The target is a DUF2249 domain-containing protein from Pseudomonadota.

Target sequence: MSQERVLDVRGLEPPEPLERVLDAVATLQPGERVRMIHHREPCLLYPLLSKRGFNHLAEAKSEDHHEILIWRKGDAAAAPYGLQE

Starting minibinder sequence: MKKVEVKFELEDGTYIVVELDSSLEDIIEELTDFFDVDKMEEDSDEDREYFYFYLKDGRKVEIIILKQ

All structures here are computed, and every change in binding is a model's judgment of the predicted interface, not a measurement.

The first mutant combines p.Phe35Tyr and p.Asp36Pro, and predicted binding is about the same. Both positions lie in the loop after the binder's first helix. Tyr35 rests against target Leu18 as the phenylalanine does, and Pro36 takes over the aspartate's contact with target Pro15. A salt bridge also appears between binder Glu11 and target Arg52, with no evident benefit. The starting design remains the parent sequence.

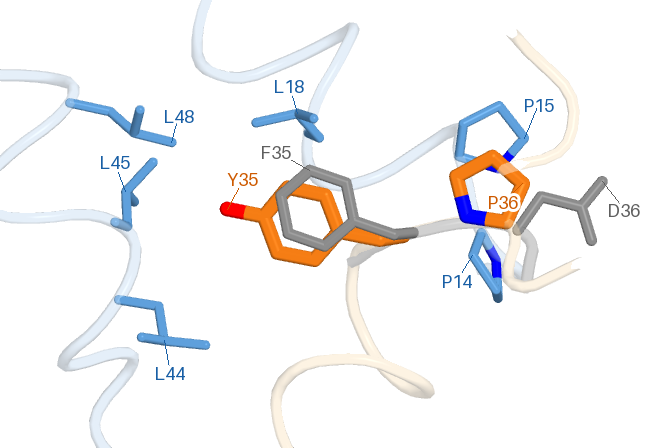
Substitutions p.Phe35Tyr and p.Asp36Pro near target Pro14, Pro15 and Leu18, with old side chains in gray, new ones in orange and target residues in blue. Each close-up shows one of several predicted models, with close polar atoms joined by dashes; the discussion ignores those that don't recur across predictions.

With p.Asp33Asn and p.Phe35Leu, the binder is less likely to bind, by the model. In the parent sequence, Asp33 on the first helix lies against target His38 and His39, hydrogen-bonds to His39 and forms a salt bridge with target Arg40. Asparagine has a similar shape but no charge, while leucine removes the aromatic ring beside target Leu18. Either loss could matter, but the model cannot place this mutant reliably, so its contacts are unknown. Both substitutions are dropped.

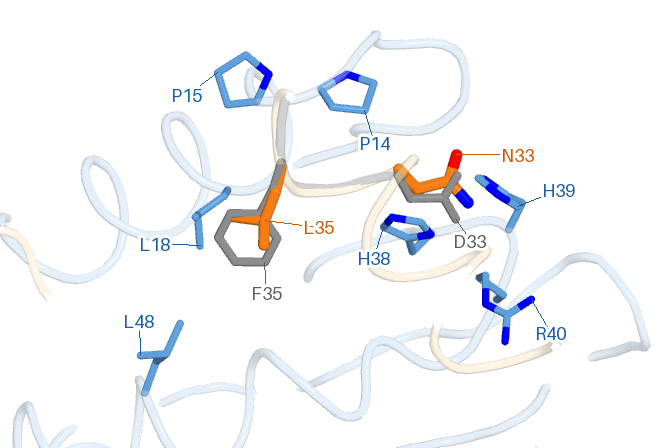
Substitutions p.Asp33Asn and p.Phe35Leu, shown with target Leu18, His38, His39 and Arg40.

Predicted binding holds level under p.Ile27Phe and p.Leu31Val. These helix positions both touch target Leu44 before and after, although one side chain grows and the other shrinks. Elsewhere, binder Ile16 loses touch with target Lys51. Leu44 seems to accept more than one arrangement of hydrophobic neighbors, and the parent sequence stays as it is.

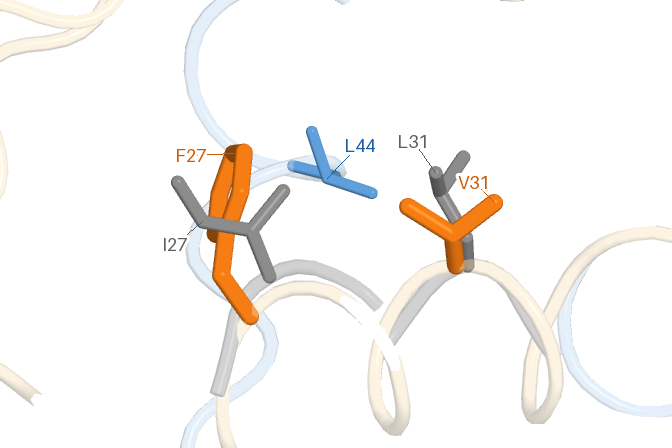
Substitutions p.Ile27Phe and p.Leu31Val beside target Leu44.

The pair p.Phe8Tyr and p.Ile16Phe, on the binder's first and second strands, leaves it about as likely to bind, by the model. Position 8 trades packing against target Leu48 for a hydrogen bond to the backbone of target Leu44. Ile16 spans target Pro47, Leu48 and Lys51, whereas Phe16 keeps only Pro47. Binder Glu11 and Asp12 gain salt bridges to target Arg52 and Lys51, respectively, and binder Leu20 meets target Cys43. These gains may offset the lost packing. Neither substitution is kept.

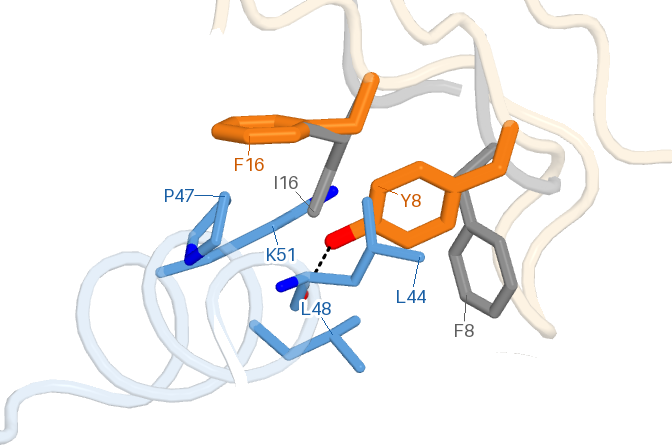
Substitutions p.Phe8Tyr and p.Ile16Phe, with target Leu44, Pro47, Leu48 and Lys51.

Combining p.Phe35Tyr with p.Phe51Ile makes no real difference to predicted binding. Tyr35 again sits on target Leu18, and binder position 51, on the fourth strand, has no consistent contact with the target as either residue. Binder Leu20 picks up target Cys43. Tyrosine looks like a roughly even exchange for phenylalanine at position 35, and the parent sequence is unchanged.

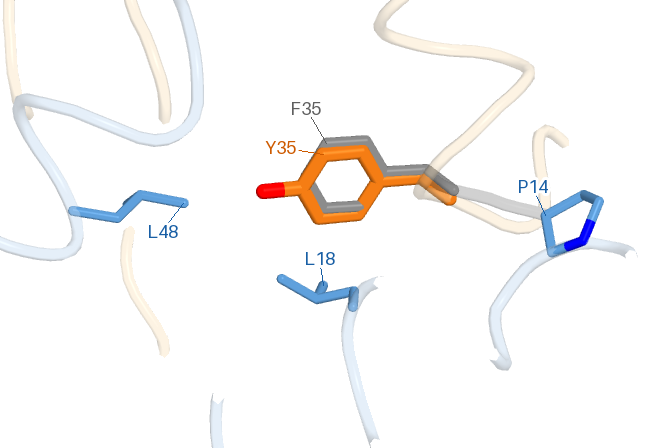
Substitution p.Phe35Tyr near target Pro14, Leu18 and Leu48.

A mutant carrying p.Glu30Lys and p.Phe34Glu is far less likely to bind, by the model. In the parent sequence, Glu30 on the first helix lies along target Pro42, Cys43 and Leu44 and hydrogen-bonds to the backbone of the latter two. A turn further on, Phe34 nestles among target Pro17, Leu18, His38, Pro42 and Leu45. Lysine cannot accept hydrogen bonds as glutamate does, and Glu34 would bring a charge into a largely nonpolar pocket. Both are plausible causes, but no dependable bound structure emerges to tell them apart. The pair is discarded.

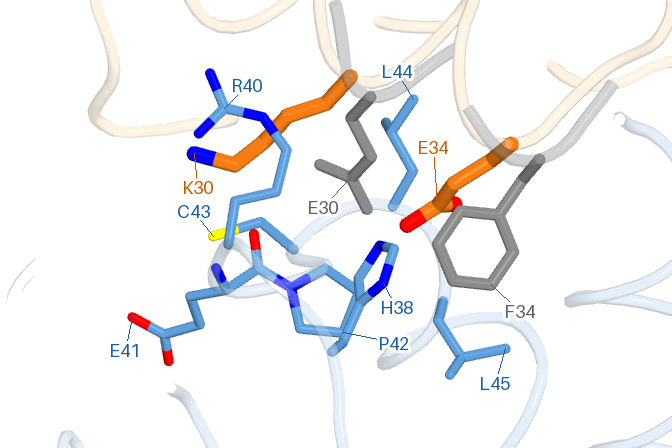
Substitutions p.Glu30Lys and p.Phe34Glu, overlaid on the parent sequence's pose, with target His38, Pro42, Cys43, Leu44 and Leu45.

Introducing p.Glu30Asn and p.Leu31Val makes predicted binding stronger. Asn30 preserves the glutamate's packing and its hydrogen bonds to the backbone of target Cys43 and Leu44, and adds one to the backbone of target Glu41. Val31 stays on Leu44. Binder Ser22 now touches Cys43 and binder Asp33 packs against target Arg40, while binder Ile16 slips off target Pro47.

A short amide that both donates and accepts hydrogen bonds plausibly suits this stretch of backbone, where the target's loop enters a helix. Val31 brought no gain alongside Phe27, which points toward Asn30, although neither substitution is tested alone. This mutant becomes the parent sequence.

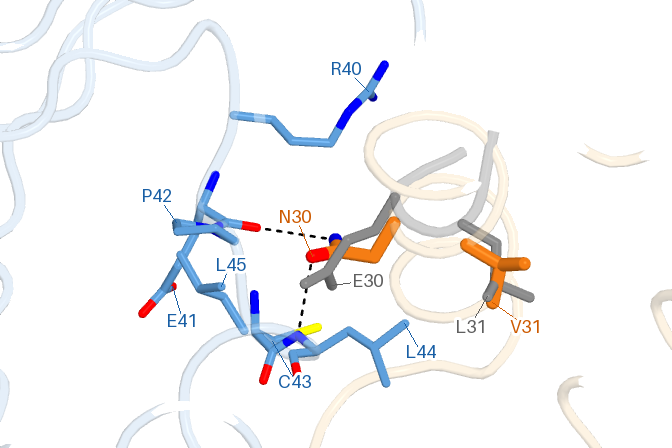
Substitutions p.Glu30Asn and p.Leu31Val against target Glu41, Pro42, Cys43 and Leu44.

On its own, p.Glu29Tyr has little effect on predicted binding. Glu29, on the first helix, both packs against target Arg40 and forms a salt bridge with it, and tyrosine retains only the packing. The charge pair therefore seems dispensable when another side chain can lie along the arginine. The parent sequence keeps Glu29.

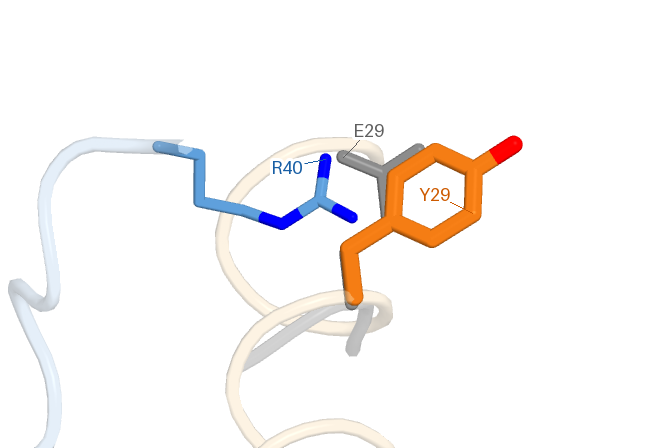
Substitution p.Glu29Tyr next to target Arg40.

Predicted binding is much weaker with p.Asn30Gln and p.Phe35Met. Gln30 still hydrogen-bonds to the backbone of target Cys43 and Leu44, but loses the bond to Glu41 and packs against Arg40 and Leu44 instead of Pro42 through Leu44. Phe35 rests on target Leu18 and Leu44 in this parent sequence, while Met35 only grazes Pro14 and Leu18. Binder Ser22 loses target Cys43, and binder Asp33 stops packing against His38 and Arg40, though binder Asp26 gains a salt bridge to Arg40.

The longer amide may unsettle the helix's fit, but the equally long Glu30 gave a workable interface, so loss of the ring at position 35 may matter as much. Neither substitution goes forward.

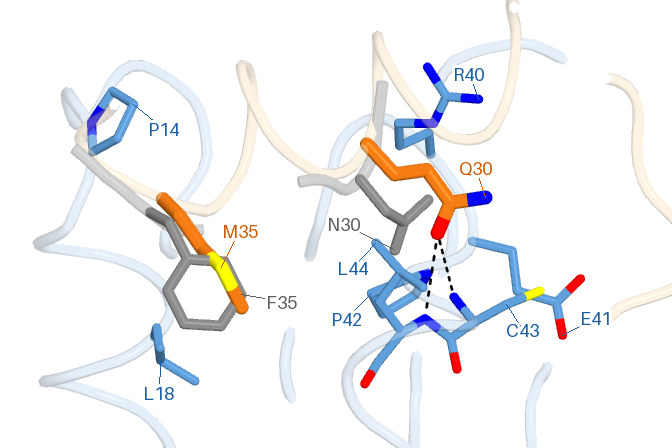
Substitutions p.Asn30Gln and p.Phe35Met, with target Pro14, Leu18 and the stretch from Arg40 to Leu44.

Together, p.Ile16Pro and p.Val31Phe leave the binder less likely to bind, by the model. Ile16 packs against target Leu48 and Lys51, whereas Pro16 merely brushes Lys51. Proline also lacks the backbone NH used in strand pairing and may distort the binder's sheet. Phe31 keeps the contact with target Leu44, though its bulk could share the blame. The parent sequence is retained.

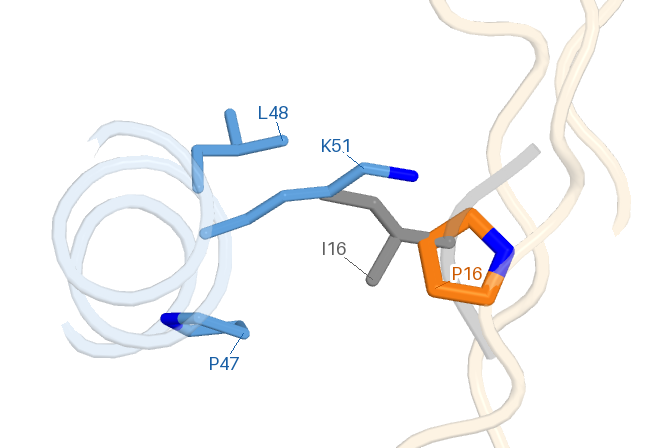
Substitution p.Ile16Pro facing target Pro47, Leu48 and Lys51.

The single substitution p.Phe34Asn gives weaker predicted binding. Here Phe34 fills the pocket formed by target Pro17, Leu18, Met36, His38, Pro42 and Leu45. Asn34 makes only glancing contact with Pro14, Pro15, Pro17, Leu18 and His38. Binder Phe8 and Ile16 gain target Pro47, but Phe8 loses Leu44 and binder Ser22 loses Cys43. A small polar side chain probably leaves the pocket underfilled, a reading that also fits the mutant containing Glu34. Phe34 stays.

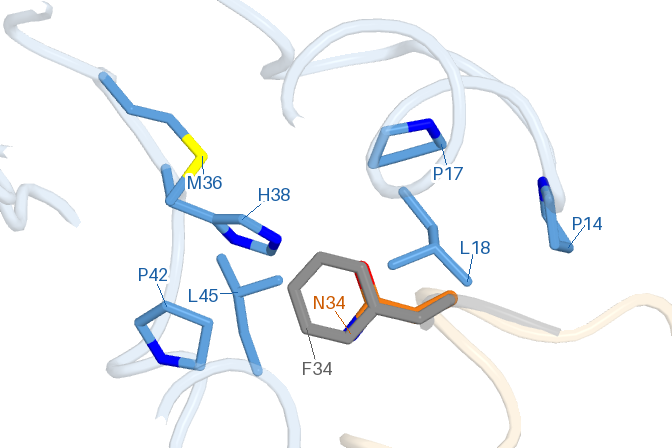
Substitution p.Phe34Asn among target Pro17, Leu18, Met36, His38, Pro42 and Leu45.

When p.Phe35Tyr is paired with p.Asp36Glu, the binder is more likely to bind, by the model. Tyr35 holds target Leu18 but gives up Leu44, and Glu36 touches target Pro14 and Pro15 just as the aspartate does. Across the interface, binder Phe8 and Ile16 both gain target Pro47. The local contacts do not explain the improvement, which may reflect a small shift in how the binder sits. Tyr35 brought no gain in earlier pairings, hinting at Glu36 or the combination, but the background has changed too. Both substitutions enter the parent sequence.

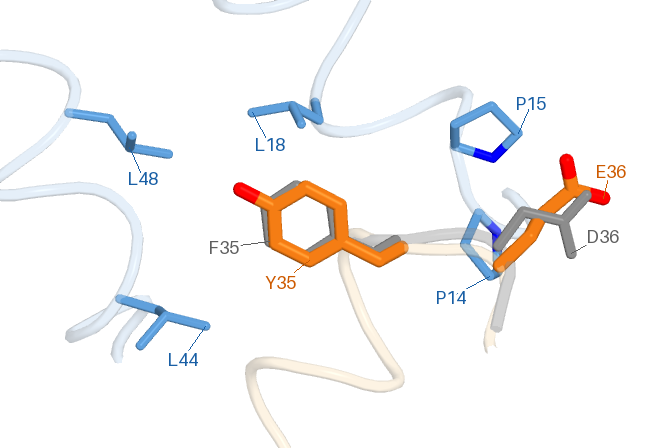
Substitutions p.Phe35Tyr and p.Asp36Glu beside target Pro14, Pro15, Leu18 and Leu44.

With p.Glu29Leu, predicted binding is essentially unchanged. Leucine lies against target Arg40 without the glutamate's salt bridge, much as tyrosine does. Binder Asp33 also pairs with this arginine in the parent sequence, which may be why a charge at position 29 adds so little. The substitution is not adopted.

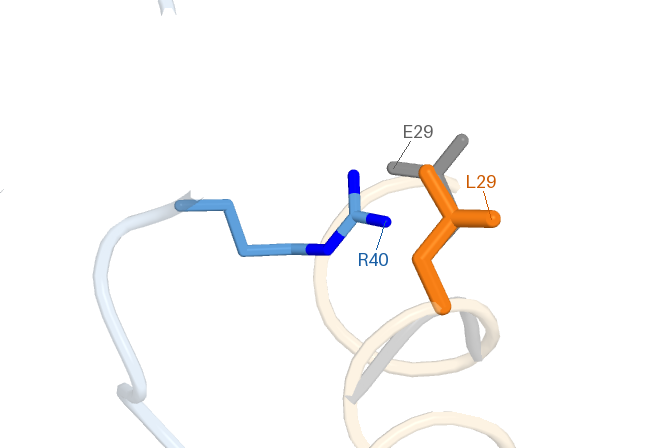
Substitution p.Glu29Leu alongside target Arg40.

Stronger predicted binding follows from p.Phe8Met alone. On the binder's first strand, methionine touches the same target residues as phenylalanine: Leu44, Pro47 and Leu48. The gain belongs to this substitution, but the list of partners does not account for it. One possibility is that a flexible, unbranched side chain follows the surface of the target helix better than a rigid ring, whether phenylalanine or tyrosine. Met8 joins the parent sequence.

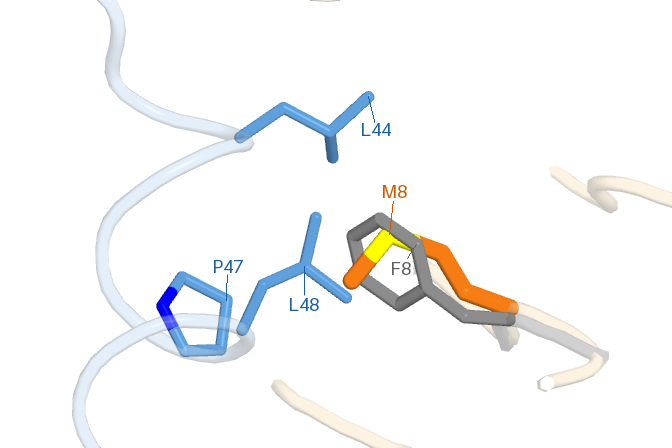
Substitution p.Phe8Met against target Leu44, Pro47 and Leu48.

A mutant with p.Glu5Leu and p.Glu29Leu is about as likely to bind as the parent sequence, by the model. Position 5, on the first strand, makes no lasting contact with the target before or after. Leu29 again keeps the packing on target Arg40 and forfeits the salt bridge, at no apparent cost. Both glutamates remain in the parent sequence.

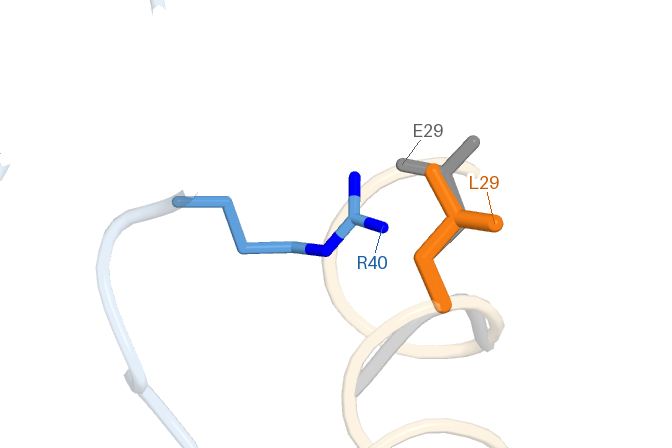
Substitution p.Glu29Leu with target Arg40.

For p.Leu20Ile with p.Glu36Pro, predicted binding is far weaker. On the second strand, Ile20 presses against target Cys43 and Leu44, which Leu20 only skims. Pro36 keeps target Pro15 but loses Pro14. Binder Tyr35 gains Leu44, while binder Met8 loses target Pro47 and binder Leu10 loses target Lys51.

Pro36 was tolerated beside Tyr35 in the first mutant, so proline is not always harmful here. The branched Ile20 may push the sheet out of position, or Glu36 may have become important in this background. Neither substitution is carried forward.

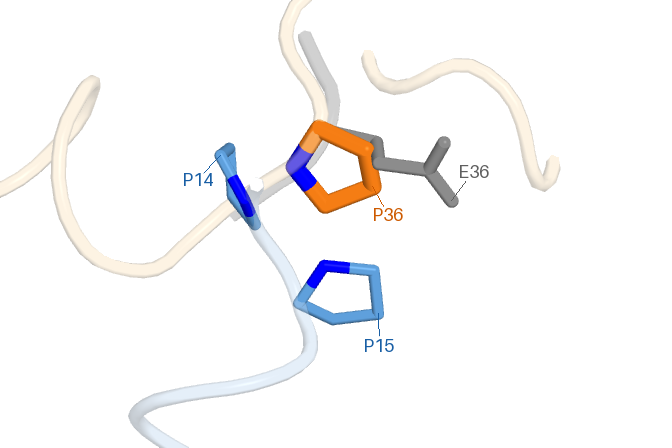
Substitution p.Glu36Pro near target Pro14 and Pro15.

The best design overall carries p.Phe8Met, p.Glu30Asn, p.Leu31Val, p.Phe35Tyr and p.Asp36Glu. Its predicted binding is much stronger than that of the starting design, and the model is confident in its interface.

Final sequence: MKKVEVKMELEDGTYIVVELDSSLEDIIENVTDFYEVDKMEEDSDEDREYFYFYLKDGRKVEIIILKQ

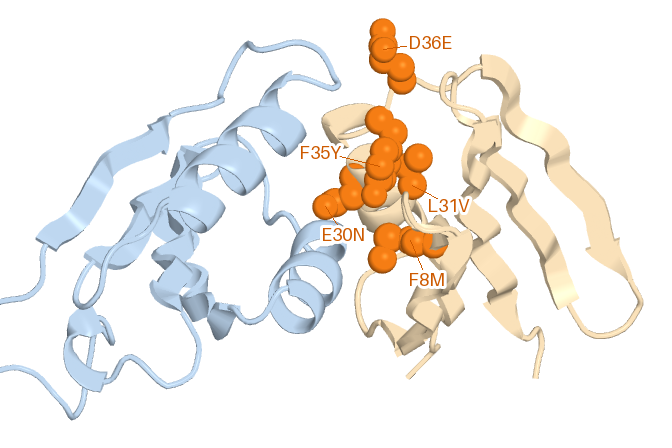
The whole final complex, with the target in pale blue, the binder in pale orange and side chains that differ from the start as orange spheres.

For this target, the predictions favor a binder helix anchored by a large hydrophobic side chain, Phe34, in the pocket around target Pro17, Leu18, Met36, His38, Pro42 and Leu45. They favor a short amide at binder position 30 to hydrogen-bond with the backbone of target Glu41, Cys43 and Leu44, together with Val31 against Leu44. Asp33, which engages target His39 and Arg40, is worth keeping, as is an aromatic residue at position 35 over target Leu18, though the evidence for both comes from paired substitutions. Tyr35 does best with Glu36 beside target Pro14 and Pro15.

On the binder's sheet, the predictions favor methionine at position 8, with Val6, Leu10, Ile16 and Val18 completing a hydrophobic cover over target Leu44, Pro47, Leu48 and Lys51. Position 29 is permissive, accepting glutamate, tyrosine or leucine against target Arg40.

The clearest thing to avoid is a small polar residue at position 34. Predicted binding also suffers in mutants containing Glu34, Lys30 or Gln30, Asn33, Leu35 or Met35, Pro16 with Phe31, or Ile20 with Pro36, although none of these substitutions is tested alone.